# Side-chain replacements in a minibinder against RelE

The target was the addiction module toxin RelE, or possibly one domain of it, from an unclassified member of Candidatus Omnitrophota.

Target sequence: MKKVSCEYFVTDSSWVPVREFIDSLVPKTQRKFFFVVGLLEEFGHKLPQPHAKYIGDEILELRFKGREGAIRVLYFFFHQDRAIFTNGFIKKSDKTPKNEREVAIQRRKLFLERTGKQK

Starting binder, 73 residues: MNFTEEEKKVIKAALSIFKAVMEAQGYKIDFPKDMTEQDKLEFGYTLLKQLKKYYPDLKSPEELLKALKEFLE

Co-folded model of the target and the binder:
Amino acid sequence: MKKVSCEYFVTDSSWVPVREFIDSLVPKTQRKFFFVVGLLEEFGHKLPQPHAKYIGDEILELRFKGREGAIRVLYFFFHQDRAIFTNGFIKKSDKTPKNEREVAIQRRKLFLERTGKQK
Amino acid sequence: MNFTEEEKKVIKAALSIFKAVMEAQGYKIDFPKDMTEQDKLEFGYTLLKQLKKYYPDLKSPEELLKALKEFLE
């Protein structure tokens, strides 16, 4: 089975949005995130619902529940072997908020531009 | 990866627990259609493997399955 490595997106100002979001959660919720990350690393593109959902525009949503509520972490795959976490939020409605989806799309675009320059 | 018949029983129990807890939380379990029985066994095994990172001292199948349920809830 092909493993995937999981990484955080880092902004131009060296901010790490998903790490900051996860750090704001209680320890049990943090453990659930890392549990689900372990599943993603082992299963990659094959990770089934409920923990992974494609939400369009090459963006996927990692899903789990914690004390804080329904936790969502958006990510995309790069070269089939890397998963890049773009942003996280606590879900307050049935749909991914438009602004959170747009943030993920913009961060993916920036990531691809940076890595394209290195080739 | 090969599992003994005893291991398959524990793994299948883990999958049943996973399904029951996720459905109680309002999720539907939807394995991709191209997922084989071996792939499903490997998923169930991975649930237990990842759980053992948090409960390294649990050795019995019964304790491990109980811990899985409580962890997912």

The site on the target combined a helical face (Arg31, Phe35, Leu39, Glu42 and Phe43), a loop (Pro48, Pro50 and His51) and a strand bearing Lys65. The binder's second and third helices lay against the helical face, while its first helix and the following loop covered most of the remainder. All structures and outcomes here were computed, not measured, and real binding may differ.

## L72F + E73Y

Against the target, L72F + E73Y was predicted to perform worse than the starting design. Binder Leu72, in the third helix, had rested on target Phe35, while the terminal Glu73 only grazed target Lys32. The candidate could not be placed reliably, so the contacts of its two new rings were unknown.

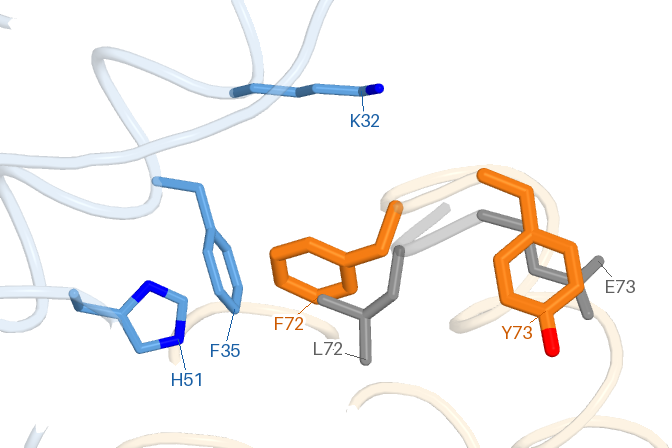
L72F + E73Y near target Lys32, Phe35 and His51, with old side chains in gray, new ones in orange and target residues in blue. In every panel, a dashed line is a polar contact in that particular model; the discussion ignores those that don't recur across predictions.

## F18V + L72F

F18V + L72F disfavored predicted binding relative to the starting design. Binder Phe18, in the first helix, had lain against target Pro50 and His51. Valine may have been too short to reach those rings, but there was no dependable complex to inspect, and L72F could also have contributed.

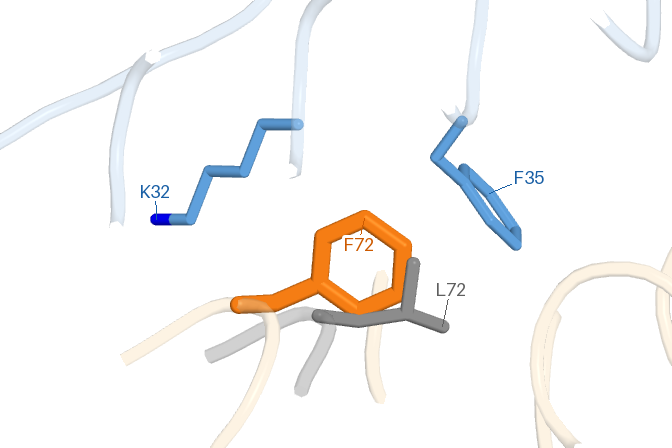
L72F with target Lys32 and Phe35.

## F43V + F71W

When F43V + F71W was introduced, the computed verdict was a large impairment. Binder Phe43, in the second helix, had touched target Phe43 and Pro48, and binder Phe71, in the third, had met target Arg31 and Phe35. Removing one ring and enlarging the other plausibly spoiled the fit, although the new arrangement was uncertain.

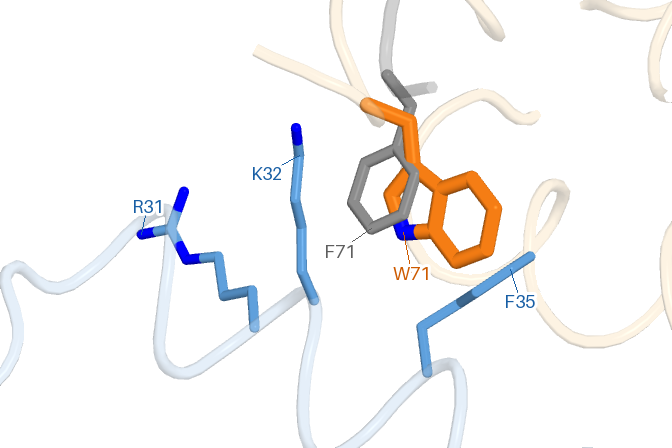
F71W laid onto the earlier design's pose, with target Arg31, Lys32 and Phe35.

## D30I + D39E

The D30I + D39E candidate was predicted to perform far better than the starting design. Both aspartates had made only marginal contact. In the binder's loop, Ile30 now leaned on target Gln49, and their backbones shared a hydrogen bond. In the second helix, Glu39 formed a salt bridge with target Lys46, probably helped by its extra methylene.

Elsewhere, binder Tyr27 gained contact with target Arg63 and a hydrogen bond to target Arg72, and binder Pro32 reached target Lys46. Neither replacement could be credited alone, and both were carried forward in the best design so far.

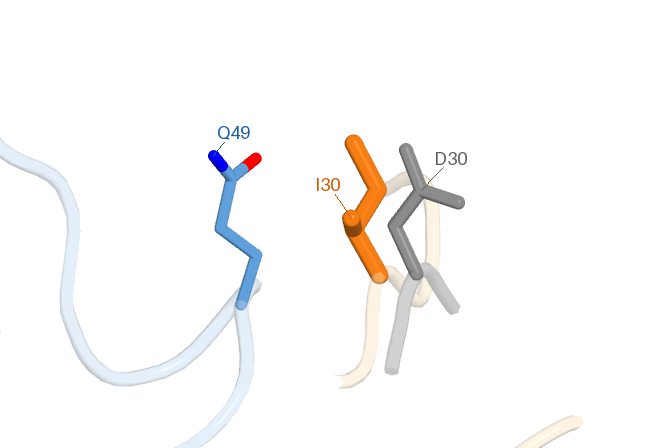
D30I with target Gln49.

## F31M + F71E

F31M + F71E strongly disfavored modelled binding relative to the best design so far. In the binder's loop, Met31 kept the contact with target Pro48. Glu71, however, hardly reached target Arg31, Lys32 and Phe35, which the phenylalanine had covered, and binder Leu72 lost its contacts too. A complementary charge seemed a poor substitute for a ring lying along the nonpolar parts of these side chains.

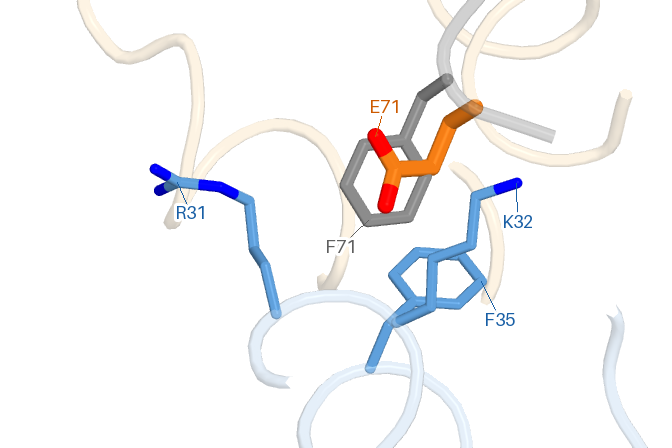
F71E with target Arg31, Lys32 and Phe35.

## Q25N

With Q25N, the predicted verdict for binding was a large impairment. Binder Gln25, near the end of the first helix, had rested against target Lys65. Asparagine keeps the amide but is one carbon shorter, which suggested that reach mattered, though no trustworthy placement was available to confirm it.

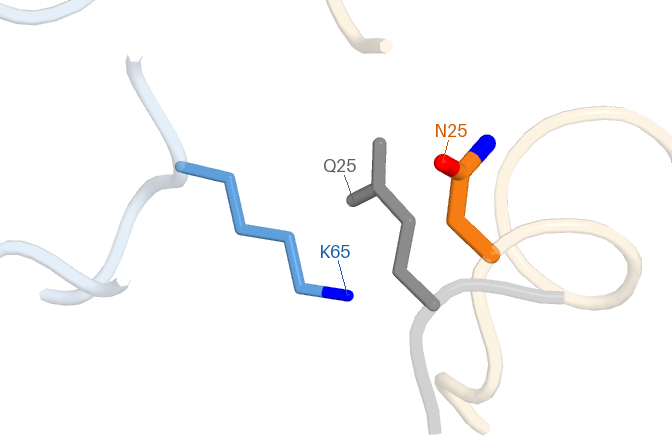
Q25N with target Lys65.

## F43W + L51I

F43W + L51I performed far worse in the prediction than the best design so far. Binder Trp43 retained contacts with target Leu39, Phe43 and Pro48 and added target Leu47 and His51. Further along the second helix, Ile51 met target Phe35, which leucine had only brushed. These added contacts did not explain the decline.

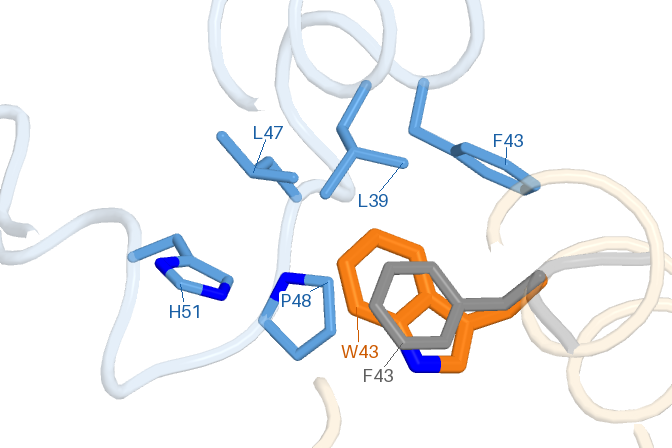
F43W with target Leu39, Phe43, Leu47, Pro48 and His51.

## Y27D + T46A

Y27D + T46A weighed heavily against predicted binding. In the binder's loop, Tyr27 had spanned target Pro50, Arg63 and Lys65 and hydrogen-bonded to Arg72, whereas Asp27 kept only Pro50. In the second helix, Ala46 retained threonine's contacts with target Glu42 and Phe43 but lost Leu39. Aspartate was probably too short to exploit the basic strand residues, although its effect was not isolated.

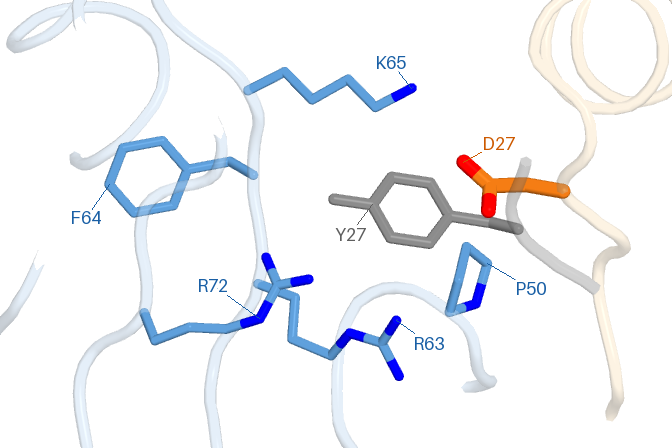
Y27D with target Pro50, Arg63, Phe64, Lys65 and Arg72.

## Q25L + I30V

Once Q25L + I30V was introduced, binding was expected to suffer greatly. Leucine removed the binder's amide beside target Lys65, and valine shortened the side chain that had met target Gln49. No reliable complex emerged. Taken with Q25N, the result was consistent with position 25 needing both length and polarity, but I30V may have shared the blame.

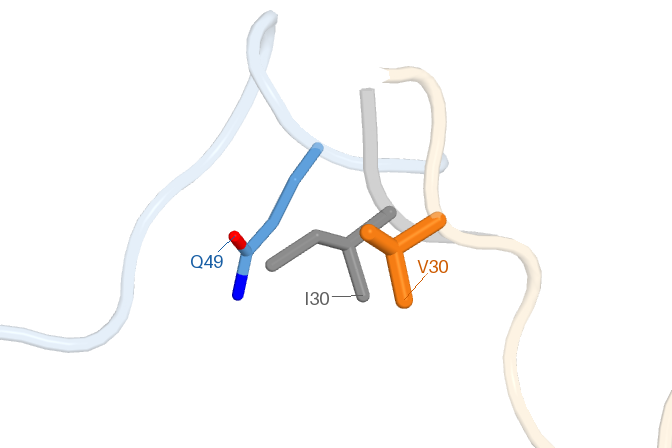
I30V with target Gln49.

## T46L + L51W

Against the target, T46L + L51W was computed to fare far worse than the best design so far. Binder Thr46 had sat among target Leu39, Glu42 and Phe43, with binder Leu51 at the fringe of target Phe35. Two larger side chains may have crowded the second helix, though the candidate's position was too uncertain to tell.

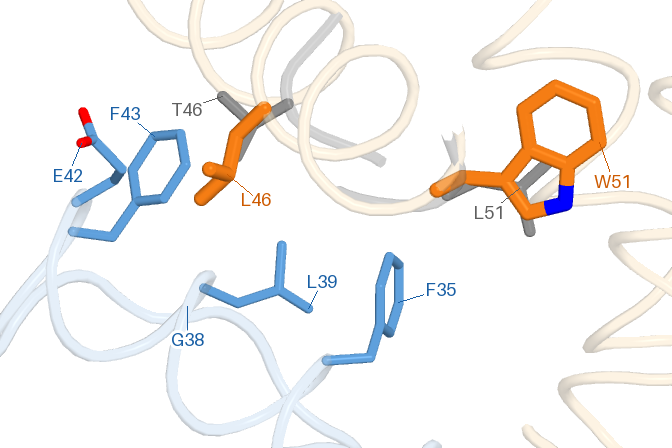
T46L + L51W with target Phe35, Gly38, Leu39, Glu42 and Phe43.

## L47K + F71V

L47K + F71V strongly disfavored predicted binding. Binder Leu47, in the second helix, had covered target Phe35 and Leu39, a nonpolar patch where burying lysine would likely be costly. Valine also removed the binder's ring beside target Arg31, Lys32 and Phe35. Either change could have mattered, and the new contacts could not be assigned with confidence.

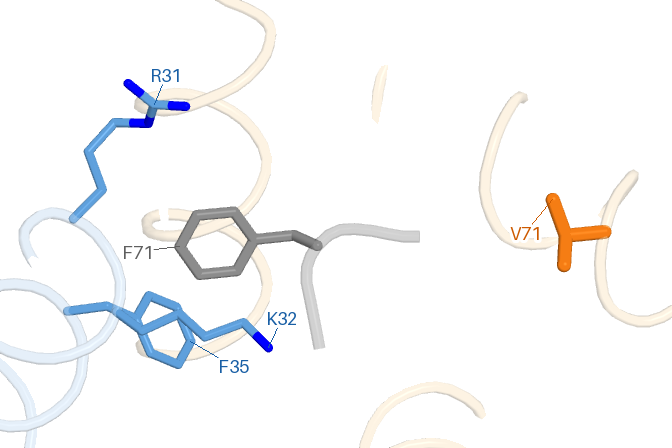
F71V laid onto the earlier design's pose, with target Arg31, Lys32 and Phe35.

## Y27D + F31Y

For Y27D + F31Y, the modelled verdict was impairment. Binder Asp27 again kept target Pro50 while losing Arg63, Lys65 and Arg72. Binder Tyr31 preserved the contact with target Pro48, and binder Gln25 gained a hydrogen bond to target Lys65. The repeated losses pointed toward the value of tyrosine at position 27, though again in a paired change.

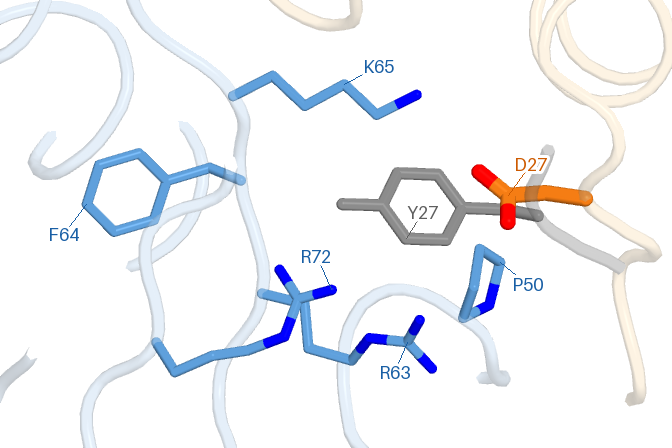
Y27D with target Pro50, Arg63, Phe64, Lys65 and Arg72.

## I29V

The I29V candidate was predicted to perform better than the best design so far. In the binder's loop, Ile29 had pressed on target Pro50, whereas Val29 only skimmed target Gln49 and Pro50. The contacts did not account for the gain, although a smaller branched side chain may have let the loop settle more easily. I29V was carried forward.

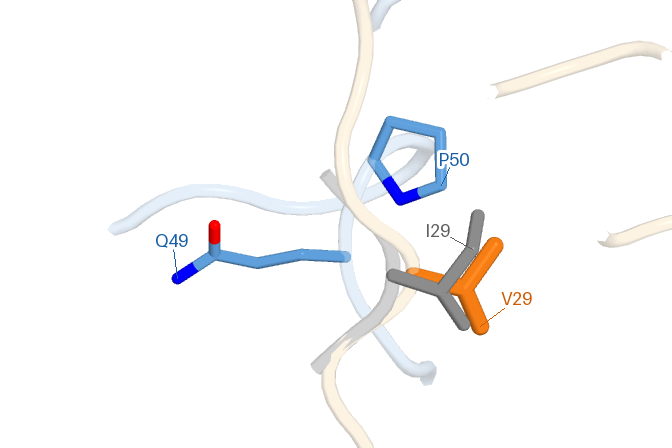
I29V with target Gln49 and Pro50.

## F18M + M35W

F18M + M35W was highly unfavorable to computed binding. Binder Met18 lost the ring's contact with target Pro50 and scarcely reached His51. In the binder's loop, Trp35 added target Pro48 to methionine's contact with target Phe43, but nearby binder Pro32 lost target Lys46 and Pro48. The missing ring at 18, a loop disturbed by tryptophan, or both could have been responsible.

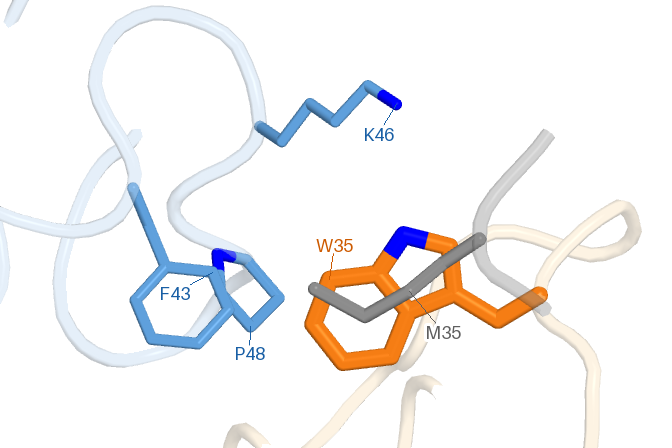
M35W with target Phe43, Lys46 and Pro48.

## K28I + F71W

When K28I + F71W was introduced, the prediction was a severe impairment. Binder Lys28, in the loop, had only grazed target Gln49 and Pro50, while binder Phe71 had covered target Arg31, Lys32 and Phe35. As with the earlier candidate containing F71W, no secure placement was found, which cast suspicion on the larger ring without isolating it.

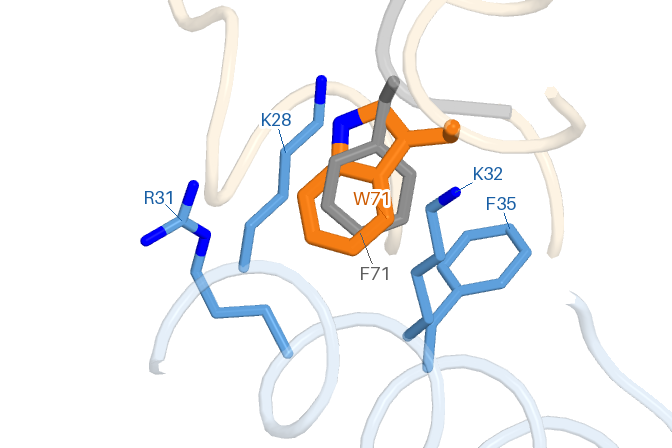
F71W with target Lys28, Arg31, Lys32 and Phe35.

## M35F + T46A

M35F + T46A was modelled as performing better than the best design so far. Binder Phe35 reached target Phe43, Lys46 and Pro48, where methionine had met only the first, so a flat ring appeared to suit this junction of helix and loop. Binder Ala46 kept target Phe43 but gave up Leu39 and Glu42.

Binder Gln50 also gained target Leu39, and binder Glu70 made a backbone hydrogen bond with target Lys28. Since T46A had earlier accompanied a decline, it may have been helpful here or merely tolerated. Both replacements were carried forward.

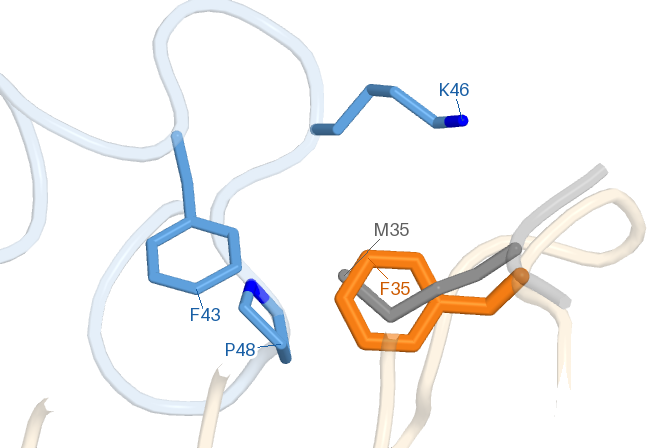
M35F with target Phe43, Lys46 and Pro48.

## L72I

L72I strongly disfavored predicted binding. Binder Leu72 had rested on target Phe35 and made a backbone hydrogen bond with target Lys32, but Ile72 did neither and only brushed target Lys65. Binder Phe18, Gln25 and Tyr27 also lost contacts. Moving the side-chain branch closer to the backbone may have disturbed the third helix and shifted the wider interface.

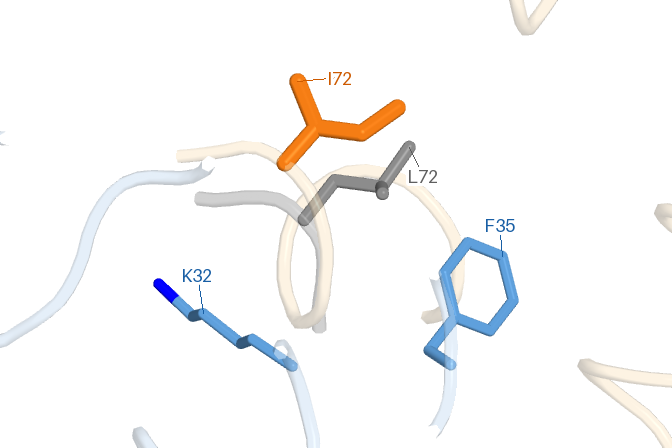
L72I with target Lys32 and Phe35.

## L47A + L51P

With L47A + L51P, the computed verdict was a large impairment. Binder Ala47 hardly reached target Phe35 and Leu39, which leucine had covered, and Pro51 remained peripheral to target Phe35. Lost nonpolar contact was one likely cost, and proline's tendency to disrupt a helix was another.

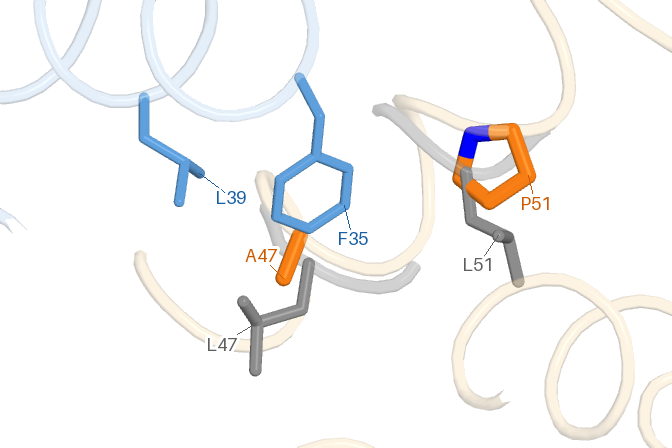
L47A + L51P with target Phe35 and Leu39.

## F31P + L47M

Against the target, F31P + L47M was predicted to do far worse than the best design so far. Binder Pro31 largely lost the ring's contact with target Pro48, while binder Met47 still met target Phe35 and Leu39. Binder Glu73 also lost a backbone hydrogen bond with target Lys32. The smaller, more rigid loop residue seemed the likelier cause, though methionine could not be cleared.

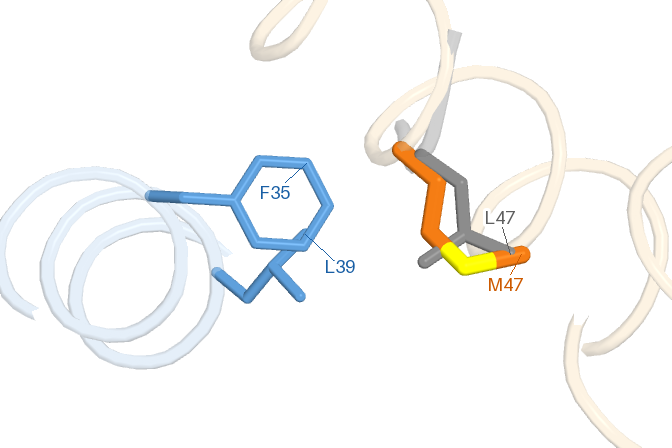
L47M with target Phe35 and Leu39.

## The best design and what the predictions favored

The best design overall carried I29V + D30I + M35F + D39E + T46A. It was predicted to bind far better than the starting design, and its interface was modelled with confidence.

Final sequence: MNFTEEEKKVIKAALSIFKAVMEAQGYKVIFPKDFTEQEKLEFGYALLKQLKKYYPDLKSPEELLKALKEFLE

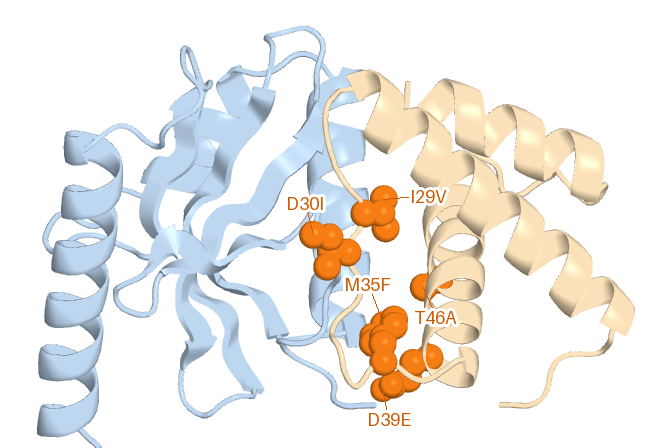
The whole final complex, with the target in pale blue, the binder in pale orange and side chains that differ from the start as orange spheres.

On the target's helical face, the predictions favored closely fitted nonpolar side chains: phenylalanine at binder positions 43 and 71 and leucine at 47 and 72. A small residue suited position 46, and binder Lys49 paired with target Glu42.

Along the target's loop, they favored phenylalanine at binder positions 18, 31 and 35, a compact Val29, and the combination of Ile30 beside target Gln49 with Glu39 beside target Lys46. Binder Asp34 supplied another salt bridge to that lysine. At the target's strands, they favored the long reach and polar ends of binder Gln25 and Tyr27.

The clearest changes to avoid were Q25N and L72I, each strongly disfavored alone. Paired replacements argued less directly against charge at binder positions 27, 47 and 71, proline at 31 and 51, and tryptophan wherever it was tried. Overall, the predictions favored side chains of matching length and shape over added bulk or extra contacts.